Substitutions in a minibinder against ribosomal protein uL18

The target is uL18, a protein of the large ribosomal subunit, from the Patescibacteria group. The site consists mainly of beta strands and neighbouring loops, with a mixture of aromatic, polar and basic side chains.

Target sequence: MSKVNHTLTKAEKRQRRVRMKVRGTTERPRLHVFRSNIGTYLQVIDDAQGKTLAAASTAGIKVKKGETKTQRAEAAAAELGKKLKSINITKLVFDRGGYKYHGRVKAVAEVIRGQGFEF

Starting binder, 70 residues: QLSKEEKEEIFFEFIYRKWEERKDDLFSSPEYKRLAKENEEKAYELLNEKNDEIIEEFEEEFGFIPKDDQ

Folding the sequences together gives this model.
């Protein structure tokens, strides 16, 4: 047996990266949702520069009794929207971070879209 | 002592780079692909665990993380 299951050719690695990679530009940066058991972390990234333009997380938001993780993520999204408006960003590419578009990820996207951002 | 802004900048740069380095291998792994088909909730748990590892690595290296209760 000359091959191992996890070994990929150069072409296969490139194909995977394209399929999984959502990229933004300076004019339309990427909103990435980083979910964990510890918190929800949002950042808007200019992939051309490799630089985060704005960020927000549940860590900077006061926990309220009975508040769900989704509601807290919505509050973080609202804070992110304020930061984006302050730097005159109006267009985004949404990056689900490996999660399907529902639940917490959808809630974040809908808050941002409701604030007038296009993606 | 780092300001809140400086701590956040270092943290977000770290998770950005680690996630970009690791996401393709994670999504193409047999375990993730199997779970994504068979039990979506367990696939999300695996993603959460891998992202927890990134945050834990940051805390070990830098001595802080953004948390809900600081």
């Amino acid at each position: 047996m000359s091959k191992v299951n996890h070994t990929l050719t150069k072409a296969e690695k490139r194909q995977r990266r394209v399929r999984m990679k959502v990229r933004g530009t300076t004019e339309r940066p990427r909103l990435h949702v980083f979910r964990s058991n510890i918190g929800t972390y949002l950042q808007v990234i200019d992939d051309a520069q490799g630089k985060t333009l704005a960020a927000a997380s549940t860590a900077g938001i006061k926990v309220k009794k009975g508040e769900t993780k989704t509601q807290r993520a919505e509050a973080a999204a609202a804070e992110l929207g304020k930061k984006l408006k302050s730097i005159n960003i109006t267009k985004l590419v949404f990056d689900r971070g490996g999660y399907k578009y529902h639940g917490r990820v959808k809630a974040v996207a809908e808050v941002i879209r409701g604030q007038g951002f296009e993606f | 002592q780092l300001s809140k802004e400086e701590k956040e900048e270092i943290f977000f740069e770290f998770i950005y780079r680690k996630w970009e380095e690791r996401k393709d291998d994670l999504f193409s792994s047999p375990e993730y692909k199997r779970l994504a088909k068979e039990n979506e909730e367990k696939a999300y748990e695996l993603l959460n665990e891998k992202n927890d590892e990134i945050i834990e690595e940051f805390e070990e290296e830098f001595g802080f993380i953004p948390k809900d209760d600081q």

Every structure and every effect on binding described here comes from computation, and none from experiment. Each variant is compared with its parent, the best design up to that point. Target residues are always marked as the target's; all others belong to the binder.

Q: Is predicted binding to the target worse or better with E49Q?

A: Better, and E49Q is carried forward. In helix 3, E49 only grazes target N37, and Q49 makes no lasting contact. The substitution removes a negative charge, but the contacts do not explain the gain.

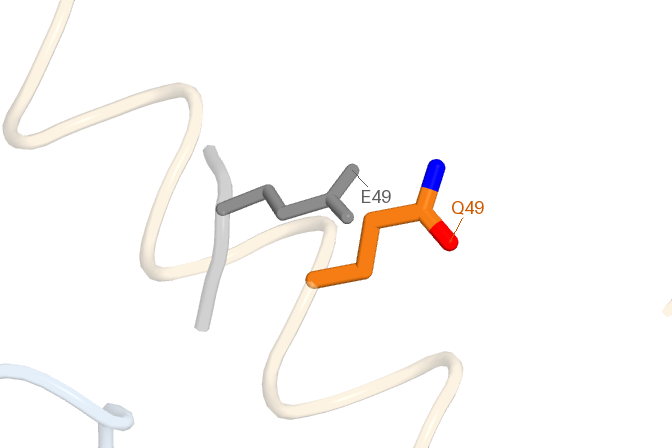
E49Q, with the old side chain gray and the new one orange; target residues, blue in close-ups, are too distant to appear here. Dashes in these pictures mark polar contacts in a single prediction; the text counts only contacts that most of the models share.

Q: Does I15A + E40Q affect how the binder binds?

A: It seems to: predicted binding weakens. In helix 1, I15 lies against target F34 and Y41, while the smaller alanine reaches only the first. In helix 3, Q40 still touches target K100 but loses the salt bridge. F12 also loses its backbone hydrogen bond to target Q43. Either substitution could be responsible.

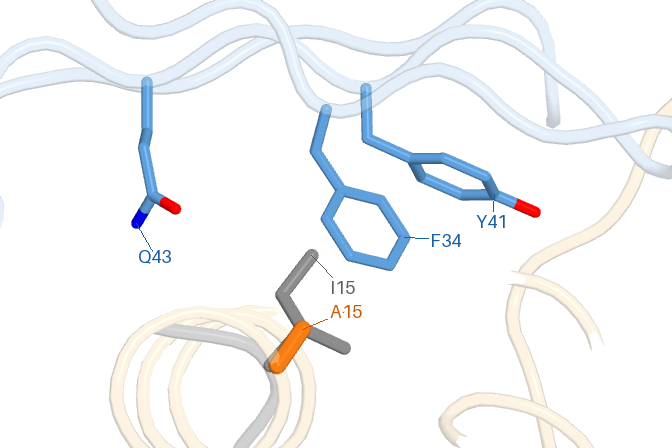
I15A beside target F34, Y41 and Q43.

Q: What is the predicted effect of I55W on complex formation?

A: It is strongly disfavoured. I55, in helix 3, nestles among target F34, I38 and Y41, and with tryptophan the binder cannot be placed reliably. The double ring is probably too bulky for this space.

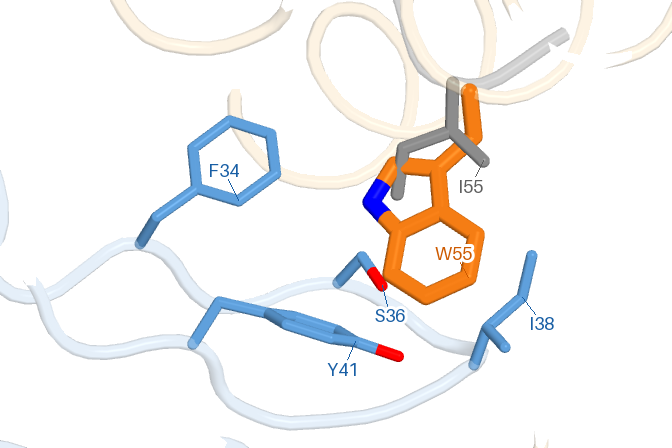
I55W with target F34, S36, I38 and Y41.

Q: Is modelled binding worse or better with F12I + E40D?

A: Worse. In helix 1, I12 keeps the contacts with target Q43 and A55, but loses the packing against target Y41 and the backbone hydrogen bond to target Q43. D40 preserves the salt bridge to target K100, so the missing aromatic ring is the likelier cause, though neither substitution is tested alone.

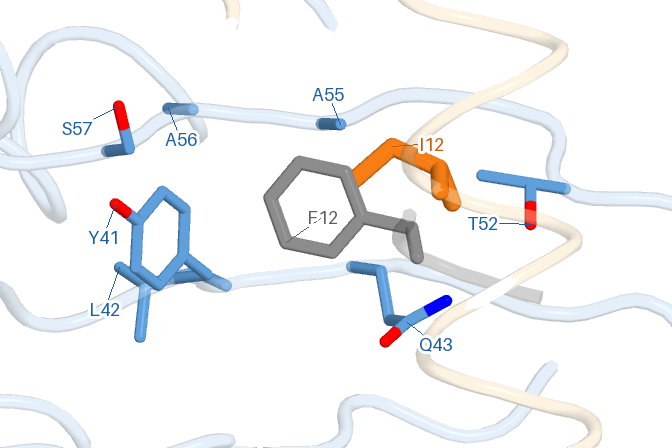
F12I near target Y41, Q43 and A55.

Q: Does A43E + E56L change binding?

A: It seems to: predicted binding improves, and both substitutions join the parent. Neither helix 3 position had a stable contact before. Now E43 forms a salt bridge with target K100 and L56 rests against target I38, while E40 trades packing on target K100 for a hydrogen bond to target H102. The charge pair and the hydrophobic contact may both help.

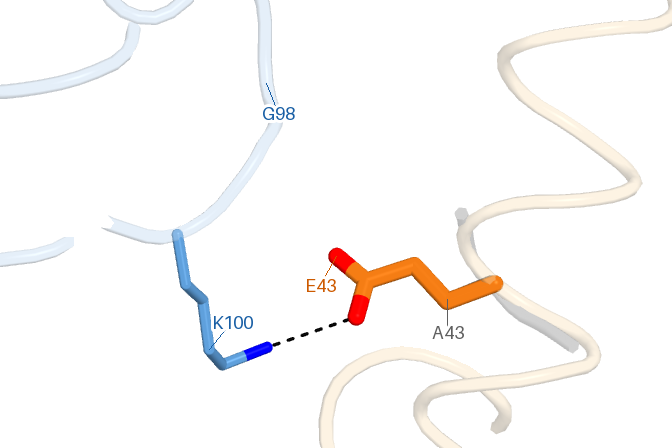
A43E with target G98 and K100, the old binder laid onto the new pose.

Q: How is N51V predicted to affect complex formation?

A: It is strongly disfavoured. In helix 3, N51 touches target F34 and hydrogen bonds to the backbone of target R35. Valine contacts target F34, R35 and S36, but its side chain cannot make that bond, and W19 loses contact with target G97. Added packing appears to be a poor exchange for the polar link.

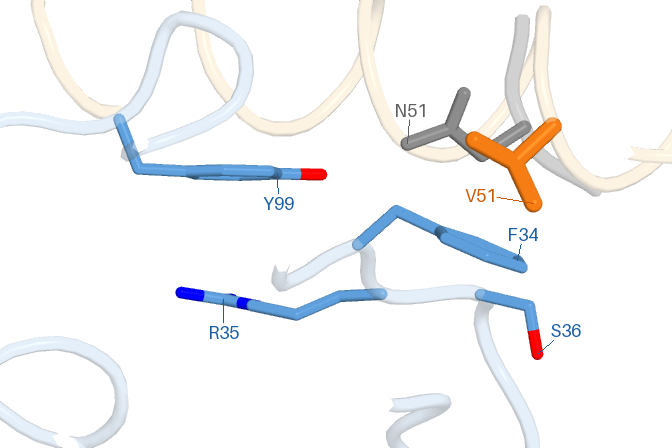
N51V among target F34, R35, S36 and Y99.

Q: Is predicted binding worse or better with Y32K + D68Y?

A: Neither; it is about the same, and the parent stays. Position 32, in helix 2, only skims the target with either side chain. In the tail loop, Y68 gives up the salt bridge to target R72 and lies against target A59, I61 and K62, while P66 loses its backbone hydrogen bond to target Y41. Gains and losses may cancel.

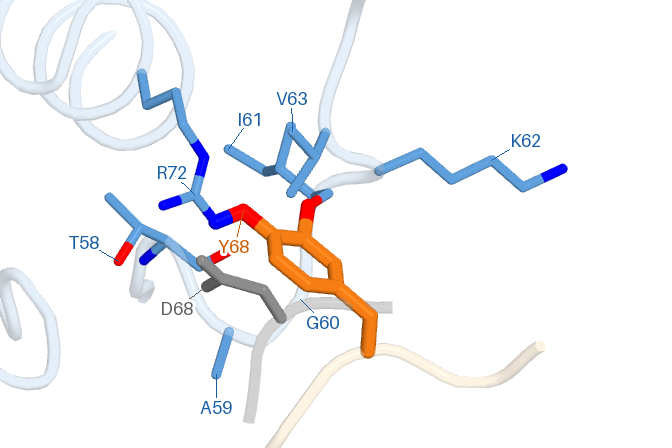
D68Y near target A59, I61, K62 and R72.

Q: Does E40N + N48Y make a difference to binding?

A: It seems to: modelled binding weakens greatly. N40 loses both the salt bridge to target K100 and the hydrogen bond to target H102. In helix 3, N48 hydrogen bonds to target Y99, whereas the larger tyrosine spreads over target R35, S36 and N37 and bonds to target R104. The new contacts apparently cannot replace the original polar network, though the cost cannot be assigned to one substitution.

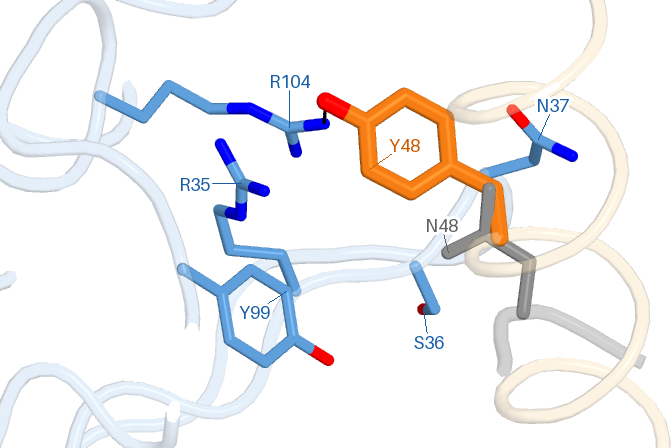
N48Y with target R35, S36, N37, Y99 and R104.

Q: What is expected of complex formation with Y44F + N51L?

A: It is strongly disfavoured. Y44, in helix 3, hydrogen bonds to target H102 and the backbone of target K100; phenylalanine lacks the hydroxyl and loses both bonds. L51 stays against target F34 but drops the bond to the backbone of target R35. The salt bridge from E43 to target K100 also goes. Each substitution removes a polar anchor, so both may contribute.

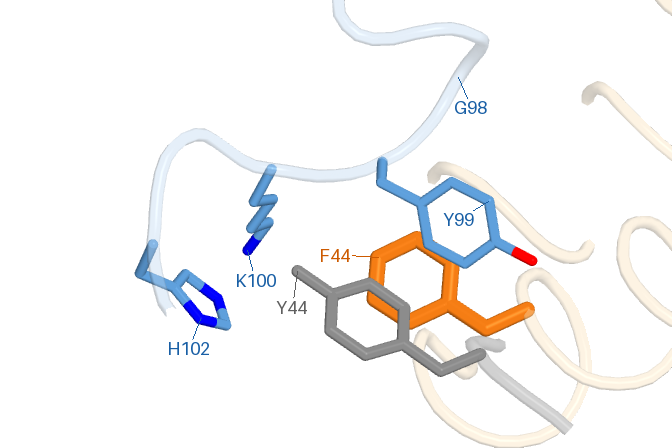
Y44F beside target Y99, K100 and H102.

Q: Is computed binding worse or better with Y44P?

A: Worse. Proline still touches target Y99 but loses the hydrogen bonds to target K100 and H102, and E40 no longer bonds to that histidine. These losses probably matter, and proline, with no backbone amide hydrogen, may also disturb the helix.

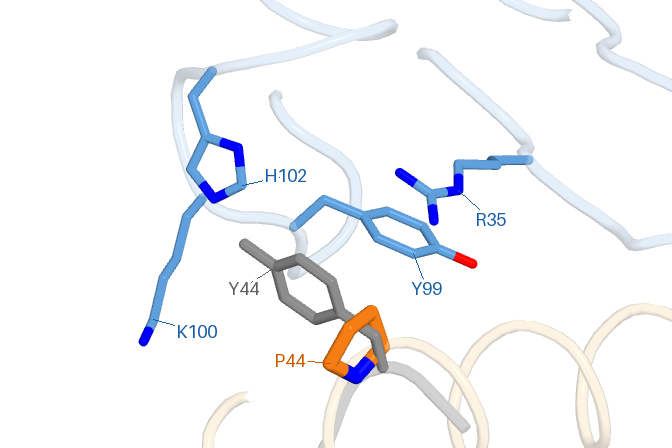
Y44P with target R35, Y99, K100 and H102.

Q: Does L47Y + I54Y affect binding?

A: It seems to: predicted binding weakens. In the parent's helix 3, L47 lies on target G98 and Y99, and I54 on target F34. With the tyrosines the binder shifts: Y47 hydrogen bonds to target H32, W19 loses its hold on that histidine, and Y54 has no stable partner. The larger rings may not fit the original arrangement.

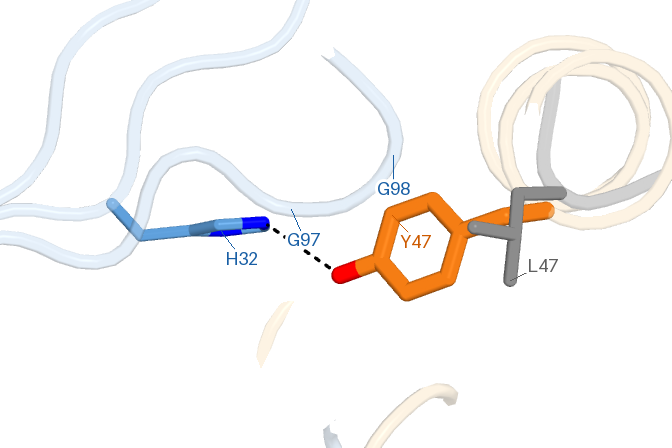
L47Y with target H32, G97 and G98, the old binder laid onto the new pose.

Q: What is the prediction for complex formation with Y32G?

A: It is disfavoured. Y32 only brushes target M20 and G98, so direct contacts explain little. Glycine may loosen helix 2, which would fit the losses elsewhere: the E40 salt bridge to target K100 and the P66 backbone hydrogen bond to target Y41.

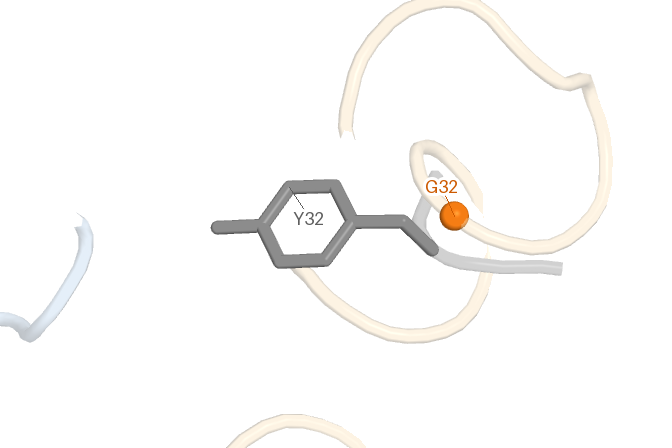
Y32G, the old binder laid onto the new pose, with no target residue near enough to draw.

Q: Is predicted binding worse or better with I15E?

A: Far worse. No trustworthy model of the complex emerges. Glutamate would put a charge where isoleucine covers the rings of target F34 and Y41, and burying it there is probably costly.

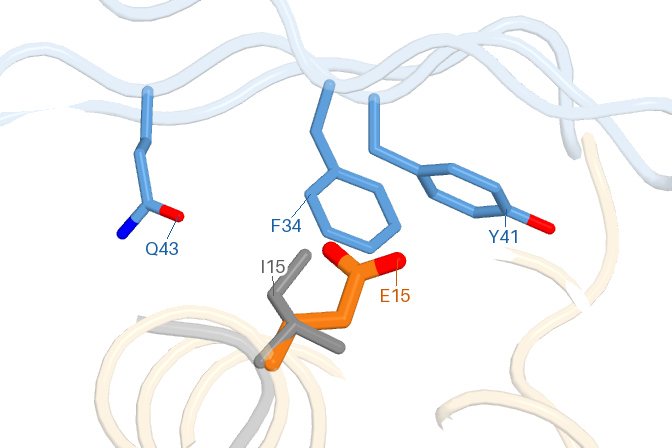
I15E laid onto the earlier design's pose, with target F34, Y41 and Q43.

Q: Does P66L alter how the binder binds?

A: It seems to: modelled binding improves, and P66L is carried forward. Leucine keeps the backbone hydrogen bond to target Y41, and nearby D68 gains a backbone-to-backbone bond with target I38, although F27 loses contact with target M20. Removing the rigid proline ring may let the tail settle more closely against the target.

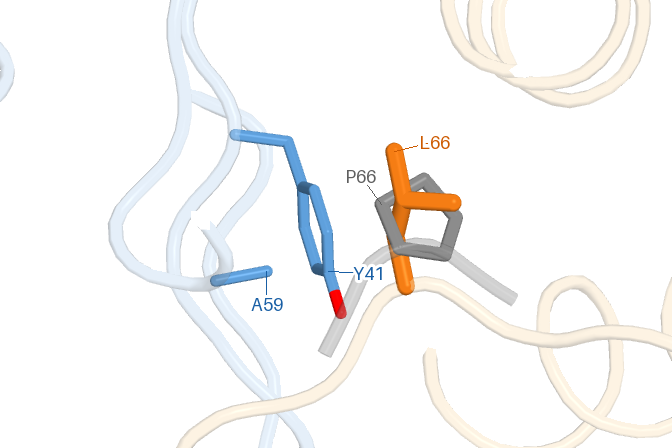
P66L beside target Y41 and A59.

Q: How is complex formation predicted to respond to N51Y?

A: It is essentially unaffected, and the parent stays. Tyrosine loses the bond to the backbone of target R35 but makes one to the backbone of target G97, while packing against target F34, R35, S36 and Y99. The contrast with valine suggests that a hydrogen bond to the target's backbone matters more here than size.

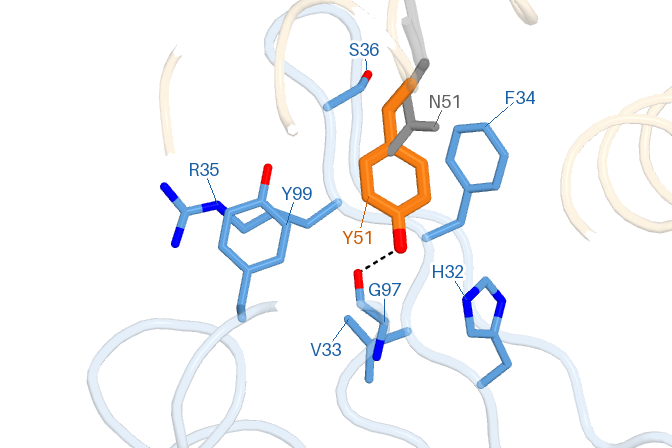
N51Y among target F34, R35, S36, G97 and Y99.

Q: Is computed binding worse or better with Y16G?

A: Neither; it is roughly unchanged, and Y16 is retained. This helix 1 tyrosine rests on target I45, whereas glycine only grazes target Q43. The ring's contact seems to contribute little.

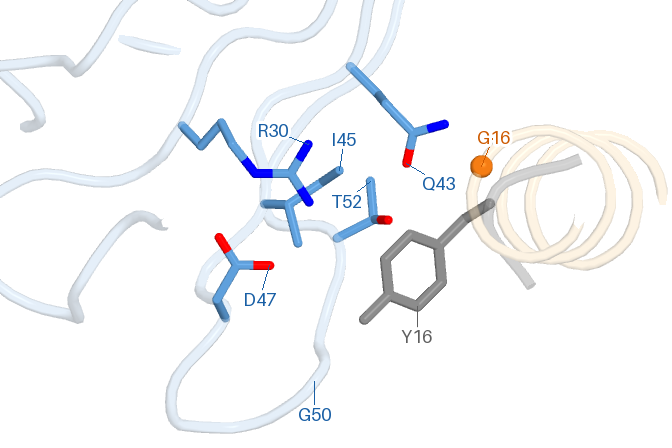
Y16G near target R30, Q43, I45 and D47.

Q: Does F11G + N51M affect binding?

A: It seems to: predicted binding weakens sharply, and the binder's placement becomes uncertain. Glycine removes the helix 1 ring that lies against target Y41, and methionine lacks the amide that bonds to the backbone of target R35. Since N51V alone is so costly, this result cannot establish how much F11 matters.

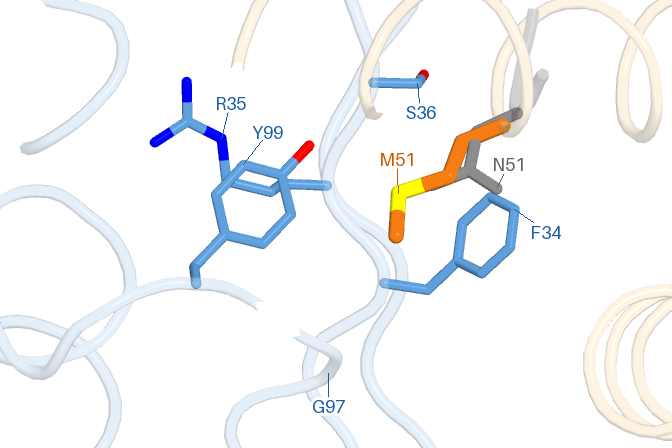
N51M with target F34, R35, S36, G97 and Y99.

Q: What is the predicted outcome of E40K + L47Y for complex formation?

A: It is disfavoured. K40 loses the hydrogen bond to target H102 and brings a positive charge near target K100. Y47 leaves target G98 and Y99 for target R35, and both E43 and Y44 lose their bonds to target K100. Charge repulsion, added bulk or both may unsettle the grip on this loop.

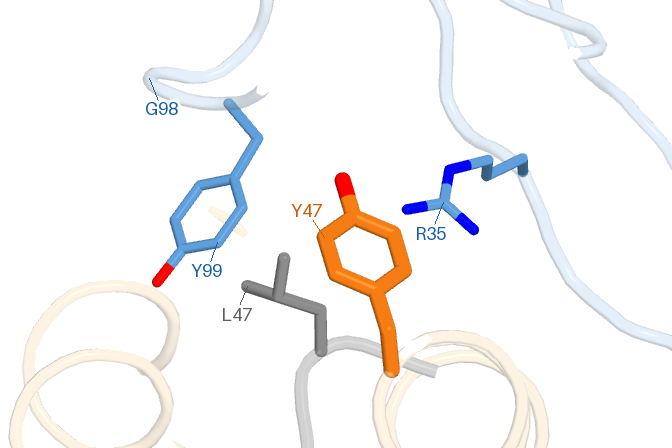
L47Y beside target R35, G98 and Y99.

Q: Is modelled binding worse or better with E40L?

A: Worse. Leucine lies against target K100 but cannot hydrogen bond to target H102. Glutamate's charge and reach probably suit this basic loop, in keeping with the poorer results for the paired variants that place glutamine, aspartate, asparagine or lysine here.

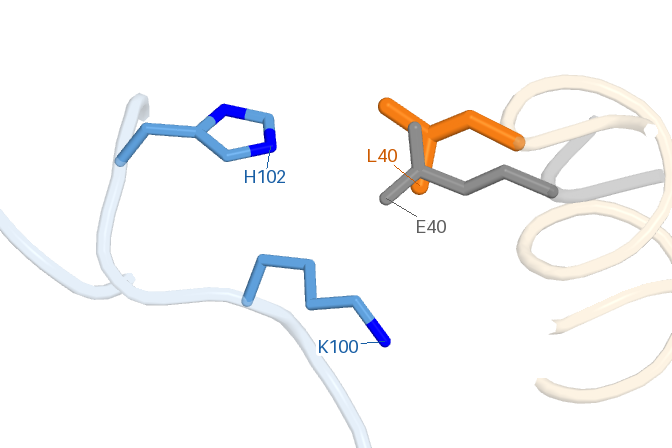
E40L with target K100 and H102.

The best design overall carries A43E + E49Q + E56L + P66L. It is predicted to bind far better than the start, and its interface is modelled with confidence.

Final sequence: QLSKEEKEEIFFEFIYRKWEERKDDLFSSPEYKRLAKENEEKEYELLNQKNDEIILEFEEEFGFILKDDQ

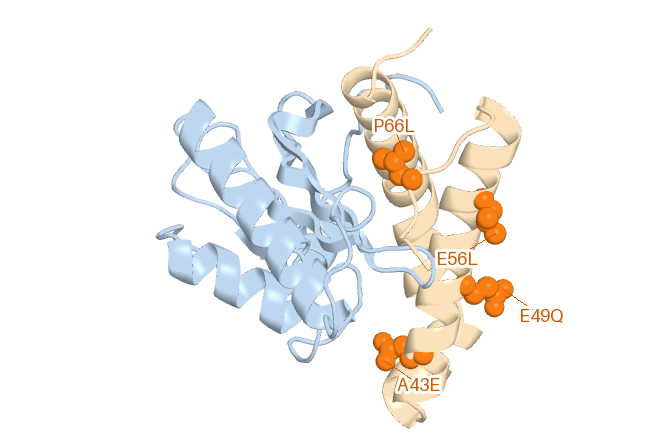
The whole final complex, with the target pale blue, the binder pale orange and side chains that differ from the start as orange spheres.

The predictions favour a binder that covers target F34, I38 and Y41 with well-fitted hydrophobic side chains, most clearly isoleucine at positions 15 and 55, and probably phenylalanine at 12. Around this patch they favour polar anchors: a side chain at 51 that hydrogen bonds to the target's backbone, and tyrosine at 44 and glutamate at 40 facing target K100 and H102. Paired substitutions also support E43, L47, N48, I54 and L56, with less certainty about each. Glutamine is preferred to glutamate at 49 and leucine to proline at 66, while the ring at 16 appears dispensable.

The changes to avoid, by these predictions, are a negative charge at 15, tryptophan at 55, a purely nonpolar side chain at 40 or 51, proline at 44, glycine at 32 and probably tyrosine at 47.